The target is a Rieske domain-containing protein from Adhaeribacter.

Target sequence: MPEPTSSTPHKLFDSFLEAEKALPLGKPQKLWVAGRADAICLVRNRAGIFAVSDVCPHLGESLSKGTTNYLNEVVCPWHSYRFSLENGQECNNRTNRLKTYKIEVQPDGVYLQL

Starting minibinder sequence: QPRRRYVTATVLEVDKERFLYLARDENGEEYIIRKDSPNAMYMDYDTGKPYSHPSIGQRVHAKIEWDEEEGRYVAYLTVPPQ

Folding the sequences together gives this model.
């Protein structure tokens, strides 16, 4: 396996249309990336496409098993902890910040920076 | 037998409804591989692109581990470890 740099964006989709087909509106998806122990939770909503760690900072539950809401948040299925998809902040500041990753939508595709 | 092992196998059949995939490794051993969850995607090692369901002929990576509830080894789609 060639050694990727951590700063090299991963091209997830060849177009926004492809991303829309893979990421149903408001439904979190779980993405497994080679070489990483934890999955990435991907969400597409009216505000855009977002990537966060799939591991809830509260007790480690999979966020992609949860839901989303109209406040641009992902909702953990265990105790309904809510995290901003933009910056990872839990709504009542009770946990460490959820790790977020950059998504770039370019004319030639949709990229994830890990 | 180790509790967990990894195989690379080529997909022979796809059941999208049940999230099950028949695959064969280089030694001819066949596996019924399961998807981690209905909403999982995996970055294909060969293309670098995520897939939800592999295609017939696609090489996939699977984790085979003991399932205590079923009392047997089961295989799940995964990605290569570090």
């Amino acid at each position: 396996m060639p050694e990727p740099t951590s700063s090299t964006p991963h091209k997830l989709f060849d177009s926004f249309l492809e991303a829309e087909k893979a990421l149903p509106l408001g439904k979190p998806q779980k993405l497994w990336v080679a070489g990483r122990a934890d999955a990435i939770c991907l969400v597409r909503n009216r505000a855009g496409i977002f990537a966060v760690s799939d591991v809830c900072p509260h007790l480690g539950e999979s966020l992609s098993k949860g839901t989303t809401n109209y406040l641009n948040e992902v909702v953990c299925p265990w105790h309904s902890y809510r995290f901003s998809l933009e910056n990872g902040q839990e709504c009542n500041n009770r946990t460490n910040r959820l790790k977020t990753y950059k998504i770039e939508v370019q004319p030639d595709g949709v990229y994830l920076q890990l | 037998q180790p509790r967990r092992r990894y195989v690379t196998a080529t997909v022979l059949e796809v059941d999208k409804e049940r999230f099950l995939y028949l695959a064969r490794d280089e030694n001819g051993e066949e596996y019924i591989i399961r998807k981690d969850s209905p909403n999982a995607m995996y970055m294909d090692y060969d293309t670098g692109k995520p897939y939800s369901h592999p295609s017939i002929g696609q090489r996939v990576h699977a984790k085979i581990e003991w399932d205590e509830e079923e009392g047997r080894y089961v295989a799940y789609l995964t990605v290569p470890p570090q």

All structures, and all judgments of whether a substitution helps, hurts or preserves binding, are computed rather than measured.

## Mutant 1: M43W/V79M

Binder Met43 touches target His10, Leu12, Leu31 and Val33 and pairs its backbone with Trp32; binder Val79 rests on target Trp32, Val33 and Ala34. If M43W/V79M is introduced, binding is predicted to weaken greatly. No reliable bound structure emerges. Both side chains grow, so crowding is plausible, but either could be responsible. The starting design remains the running best.

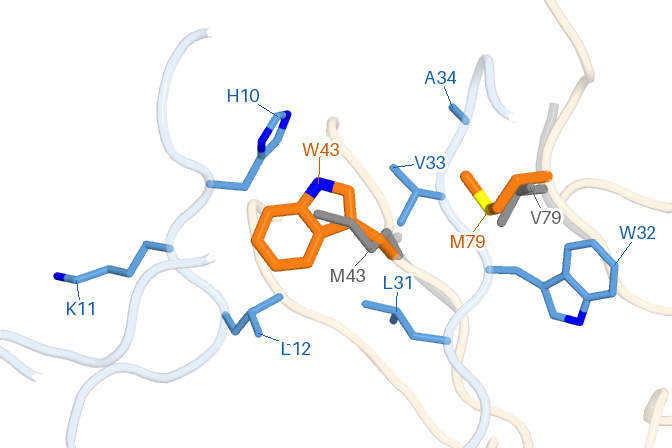
M43W/V79M near target His10, Leu12 and Leu31 to Ala34, with old side chains gray, new ones orange and target residues blue. In every panel, a dashed line is a polar contact in that particular model; the description keeps to bonds found in a majority of the models.

## Mutant 2: D36A/Y42F

Binder Asp36 forms a salt bridge with target Lys30 and a hydrogen bond to target Trp32, which binder Tyr42 also touches. With D36A/Y42F, predicted binding goes down. Phe42 still meets the tryptophan, while Ala36 makes no lasting contact. Losing the carboxylate is the likelier cause, though the two substitutions are not separated.

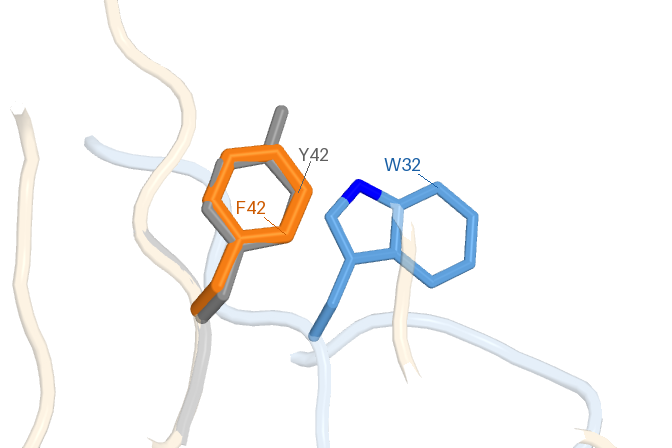
Y42F beside target Trp32.

## Mutant 3: M41P/M43I

Binder Met41 touches target Gln29 and shares backbone hydrogen bonds with Lys30 and Trp32; binder Met43 continues this strand pairing. The computed verdict on M41P/M43I: a large loss. The binder cannot be placed with confidence. Proline lacks the amide hydrogen used in strand pairing, which may explain this, although Ile43 could contribute.

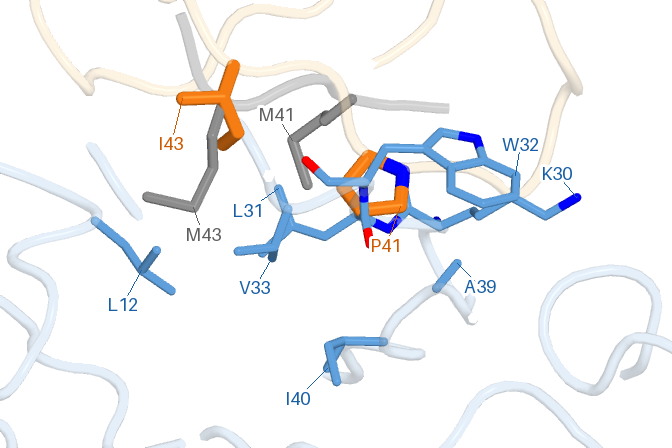
M41P/M43I laid onto the earlier design's pose, near target Leu12 and Lys30 to Val33.

## Mutant 4: I33L/S37A

Neither Ile33, in a binder strand, nor Ser37, in a binder loop, consistently touches the target. If I33L/S37A is introduced, binding is predicted to improve. Binder Leu33 stays out of contact and Ala37 only grazes target Lys30, so the contacts do not explain the gain. Both substitutions enter the running best.

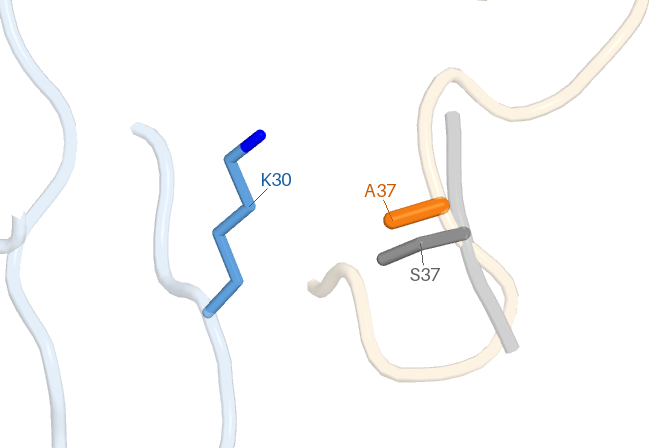
S37A beside target Lys30.

## Mutant 5: A37R/M43E

Binder Ala37 brushes target Lys30, and binder Met43 lies on the largely nonpolar patch around target Leu12 and Val33. With A37R/M43E, predicted binding falls sharply. There is no dependable pose to inspect. Burying glutamate in that patch would probably be costly, and Arg37 might also repel the target's lysine.

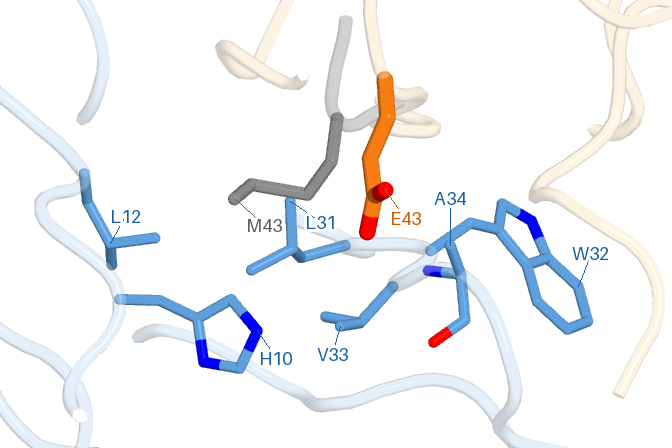
M43E laid onto the earlier design's pose, near target His10, Leu12, Leu31 and Val33.

## Mutant 6: Q82M

Gln82, the binder's last residue, touches Gly35 in a target loop. The computed verdict on Q82M: neutral. Met82 reaches target Arg36 and Ala37 as well, but extra contact at a presumably mobile chain end seems to be worth little. The running best keeps Gln82.

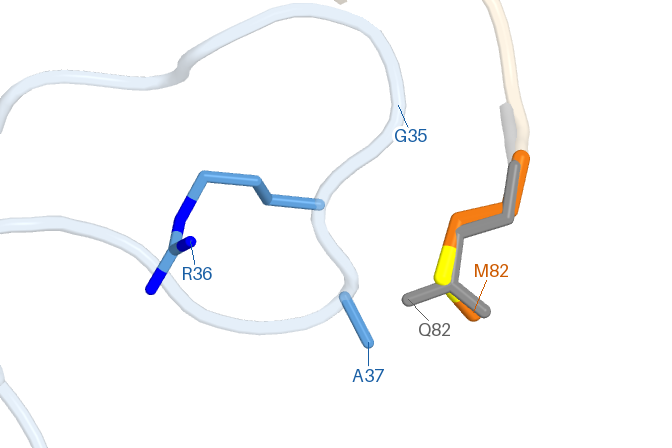
Q82M beside target Gly35, Arg36 and Ala37.

## Mutant 7: V79P

Val79, in the binder's tail, sits against target Trp32, Val33 and Ala34. If V79P is introduced, binding is expected to weaken. Pro79 retains only Trp32. Binder Met41 gains target Leu31, but binder Met43 loses target Leu12 and its backbone bond to Trp32, and binder Pro80 loses its bond to target Gly35. The rigid ring probably reshapes the tail and disturbs the neighboring strand pairing.

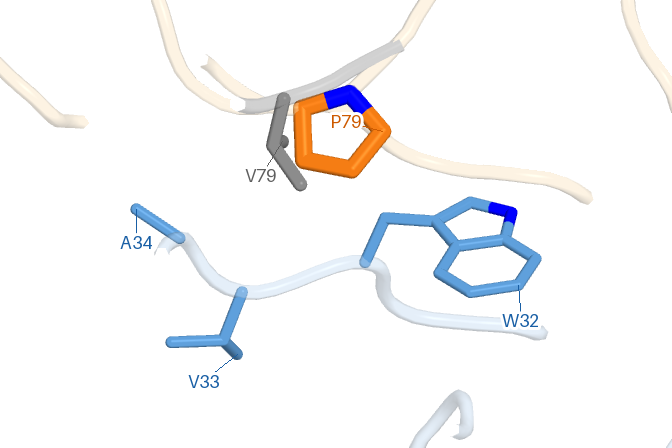
V79P beside target Trp32, Val33 and Ala34.

## Mutant 8: P80R

Binder Pro80 touches target Ala34 and makes a backbone hydrogen bond with Gly35. With P80R, predicted binding stays about level. Arg80 keeps that bond but leaves Ala34, while binder Met43 and Pro50 lose target Leu31 and Phe13, respectively. The backbone may matter more here than the side chain. Pro80 is retained.

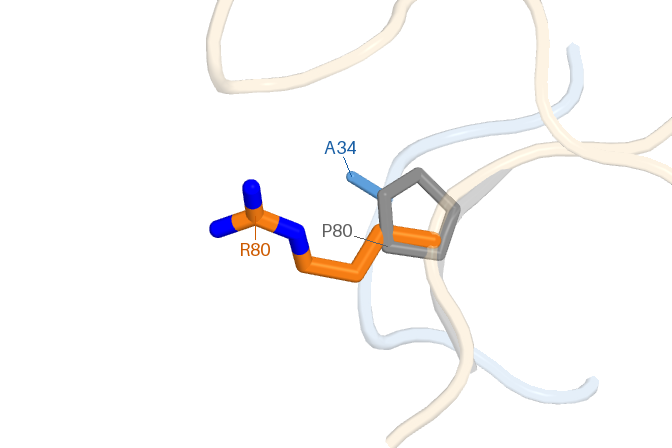
P80R beside target Ala34.

## Mutant 9: E13R

Glu13, in the binder's first strand, has no persistent contact with the target. The computed verdict on E13R: a gain. Arg13 has none either, so contacts offer no explanation. The charge reversal might act through long-range electrostatics or the binder's own fold. E13R joins the running best.

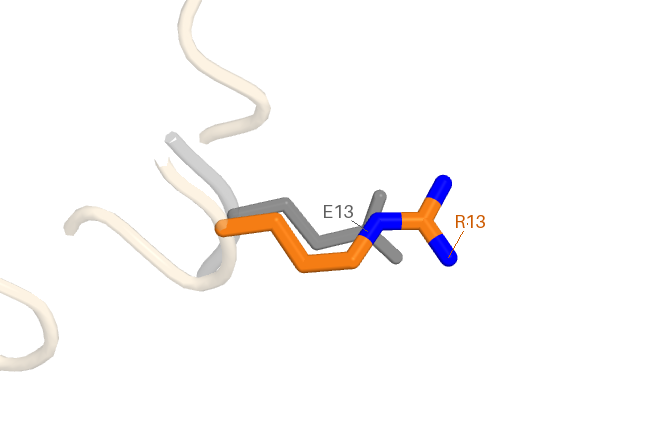
E13R, with no target residue close enough to be drawn.

## Mutant 10: P50A/Q82H

Pro50, in the binder's fifth strand, lies against target Leu12 and Phe13; binder Gln82 touches target Gly35 and hydrogen bonds to its backbone. With P50A/Q82H, predicted binding goes up. Ala50 keeps both neighbors and adds a backbone hydrogen bond with Leu12, plausibly through the amide hydrogen that proline lacks. His82 spans target Gly35 to Ala37. Binder Met41 gains target Phe13 and Leu31, while binder Met43 loses Leu12. Either substitution could contribute, and both are carried forward.

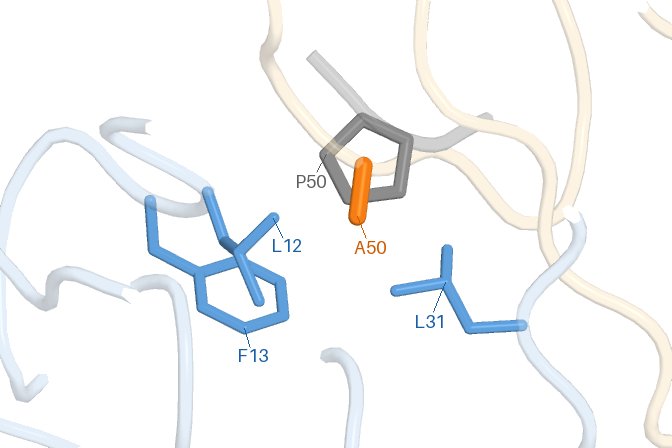
P50A beside target Leu12, Phe13 and Leu31.

## Mutant 11: N39F/K49E

Binder loop residue Asn39 hydrogen bonds to the backbones of target Pro28 and Ser64, touches Gln29 and pairs its backbone with Lys30. Binder Lys49 forms a salt bridge with target Asp14. If N39F/K49E is introduced, binding is predicted to weaken severely. No trustworthy complex results. Phenylalanine cannot make the side-chain hydrogen bonds, and glutamate would face a like charge; either might undo the interface.

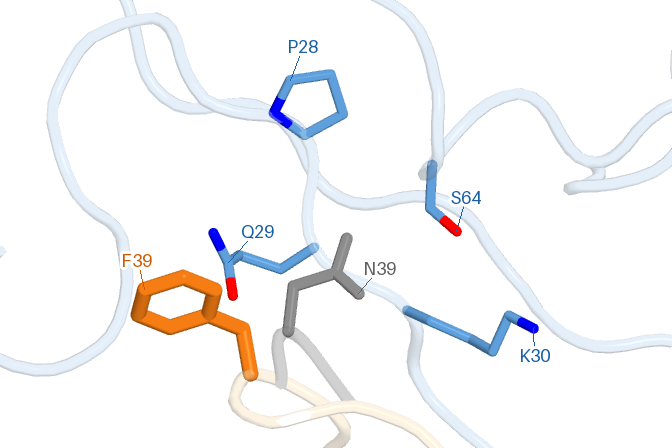
N39F near target Pro28, Gln29, Lys30 and Ser64.

## Mutant 12: M41Q/Y42I

Binder Met41 now nestles against target Phe13, Gln29 and Leu31, and binder Tyr42 against target Trp32. The computed verdict on M41Q/Y42I: a large loss. The binder's placement becomes uncertain. A polar amide probably suits the phenylalanine and leucine poorly, and isoleucine offers the tryptophan no ring, but their effects cannot be told apart.

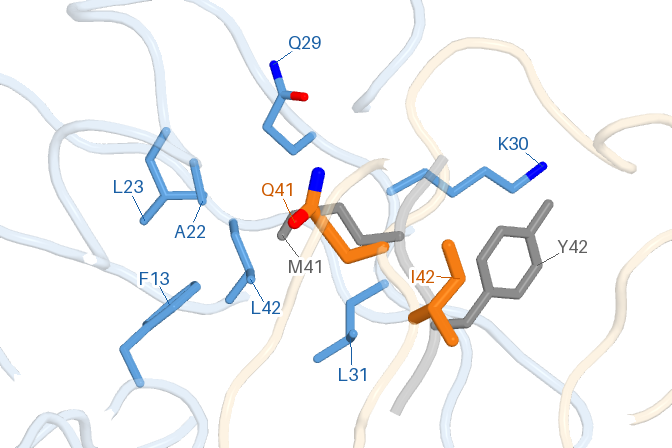
M41Q/Y42I laid onto the earlier design's pose, near target Phe13, Gln29, Lys30 and Leu31.

## Mutant 13: A50Q

Binder Ala50 touches target Leu12 and Phe13 and bonds to the Leu12 backbone. If A50Q is introduced, binding is expected to weaken greatly. Gln50 touches both residues but loses the hydrogen bond. Binder Met43 regains target Leu12, and binder His82 loses target Gly35. Glutamine has a backbone amide hydrogen too, so its bulk probably holds the strands apart.

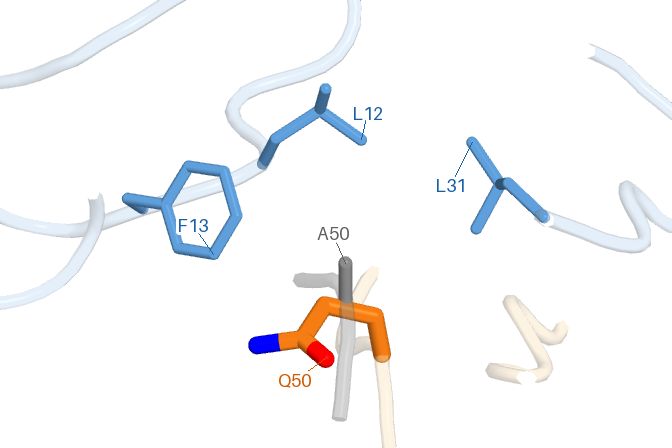
A50Q beside target Leu12, Phe13 and Leu31.

## Mutant 14: E68D/H82Q

Binder loop residue Glu68 makes no stable target contact, while binder His82 lies along target Gly35 to Ala37. With E68D/H82Q, predicted binding roughly stays put. Asp68 remains out of contact, and Gln82 touches only Gly35, hydrogen bonding to its backbone. This suggests that mutant 10 owes more to Ala50 than to His82. The running best is unchanged.

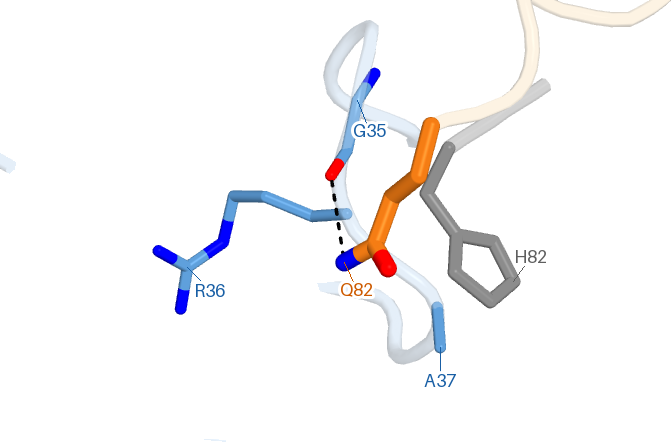
H82Q beside target Gly35, Arg36 and Ala37.

## Mutant 15: Y42L/H82N

Binder Tyr42 leans on target Trp32, and binder His82 on target Gly35 to Ala37. The computed verdict on Y42L/H82N: a loss. Leu42 of the binder only skims target Leu31 and Trp32, and Asn82 keeps just Gly35. Since position 82 tolerates other changes, the missing aromatic ring at 42 is the likelier, though unproven, cause.

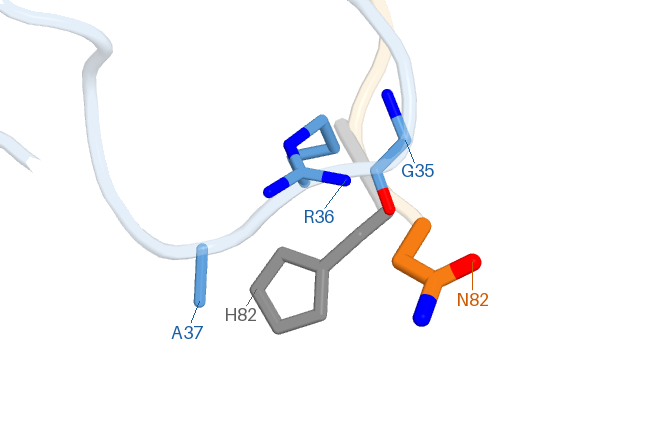
H82N beside target Gly35, Arg36 and Ala37.

## Mutant 16: M41I/H82F

The side chain of binder Met41 reaches target Phe13, Gln29 and Leu31; binder His82 follows the target's Gly35 loop. If M41I/H82F is introduced, binding is predicted to weaken. Ile41 preserves the backbone pairing and Leu31 but loses Phe13 and Gln29, and Phe82 hardly meets Gly35. Shorter, branched isoleucine may lack methionine's reach, although both positions give up contact.

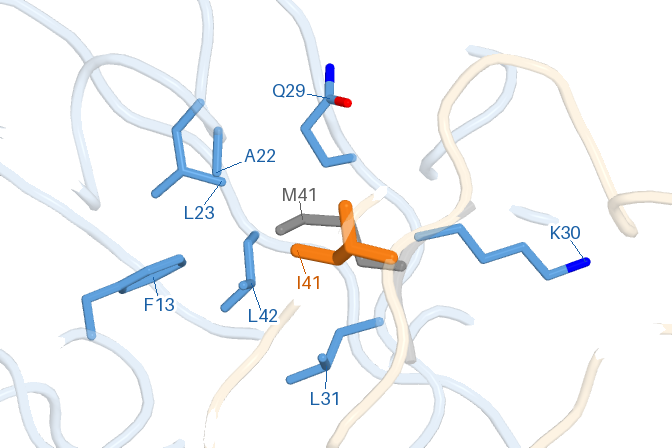
M41I near target Phe13, Gln29, Lys30 and Leu31.

## Mutant 17: D36A/V79L

Binder Asp36 engages target Lys30 and Trp32, and binder Val79 covers target Trp32 to Ala34. With D36A/V79L, predicted binding drops steeply. Ala36 touches Trp32 but makes neither the salt bridge nor the hydrogen bond. Leu79 keeps valine's partners, yet binder Pro80 and His82 both let go of target Gly35. A displaced tail may compound the loss of the carboxylate.

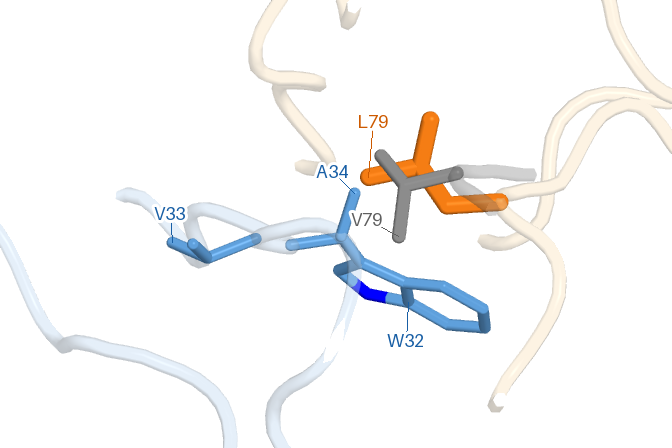
V79L beside target Trp32, Val33 and Ala34.

## Mutant 18: Y45K/H82Q

Binder Tyr45 sits in a loop without sustained target contact, and binder His82 touches target Gly35 to Ala37. The computed verdict on Y45K/H82Q: neutral. Lys45 finds no regular partner and Gln82 touches only Gly35, again suggesting that the wider loop contact is dispensable. Neither substitution is kept.

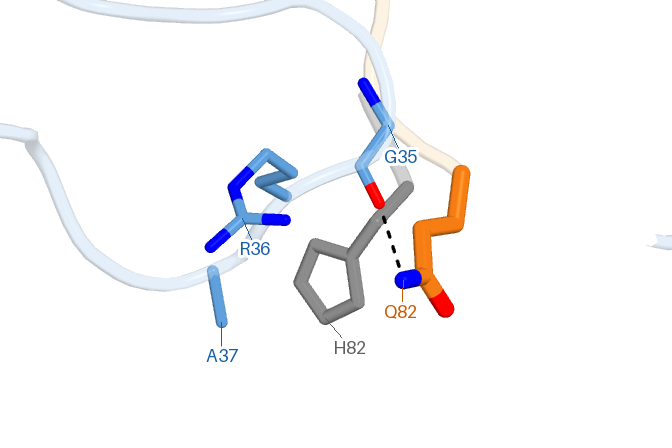
H82Q near target Gly35, Arg36 and Ala37.

## What the predictions favor

The overall best is mutant 10, which carries E13R/I33L/S37A/P50A/Q82H. It is predicted to bind far better than the starting design, with a confidently modelled interface.

Final sequence: QPRRRYVTATVLRVDKERFLYLARDENGEEYILRKDAPNAMYMDYDTGKAYSHPSIGQRVHAKIEWDEEEGRYVAYLTVPPH

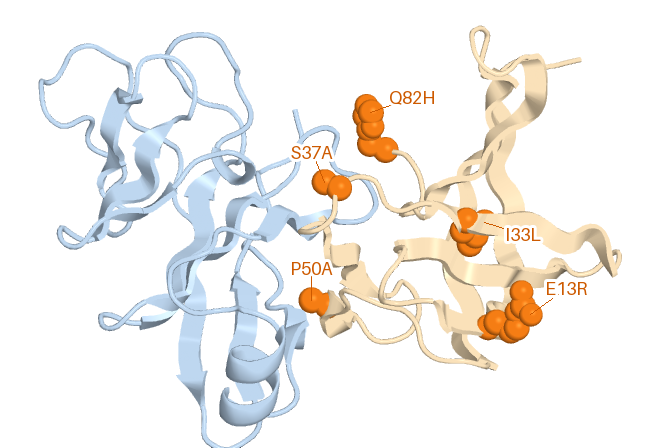
The final complex, with the target pale blue, the binder pale orange and side chains that differ from the start as orange spheres.

The predictions favor a binder that pairs its backbone with the target's strands: positions 39, 41 and 43 with target Lys30 and Trp32, and position 50 with target Leu12. Position 50 appears to need a small residue with a free backbone amide, as alanine outperforms both proline and glutamine.

Around that pairing, they favor flexible, nonpolar methionines at binder 41 and 43, and an aromatic ring at 42 against target Trp32. The preferred polar partners are binder Asp36 for target Lys30 and Trp32, binder Asn39 for the target backbone at Pro28 and Ser64, and binder Lys49 for target Asp14. These preferences rest on paired substitutions, so each is tentative.

In the binder's tail, compact Val79 is favored, apparently helping position 80 keep its backbone bond to target Gly35. Position 80 accepts proline or arginine, and 82 accepts glutamine, methionine or histidine. Binder Arg13, Leu33 and Ala37 accompany predicted gains that contacts do not explain.

The changes to avoid, on these predictions, are proline at binder 41 or 79, extra bulk at 43, 50 or 79, polar or branched replacements for the methionines, and removal of the ring at 42 or the polar partners at 36, 39 and 49.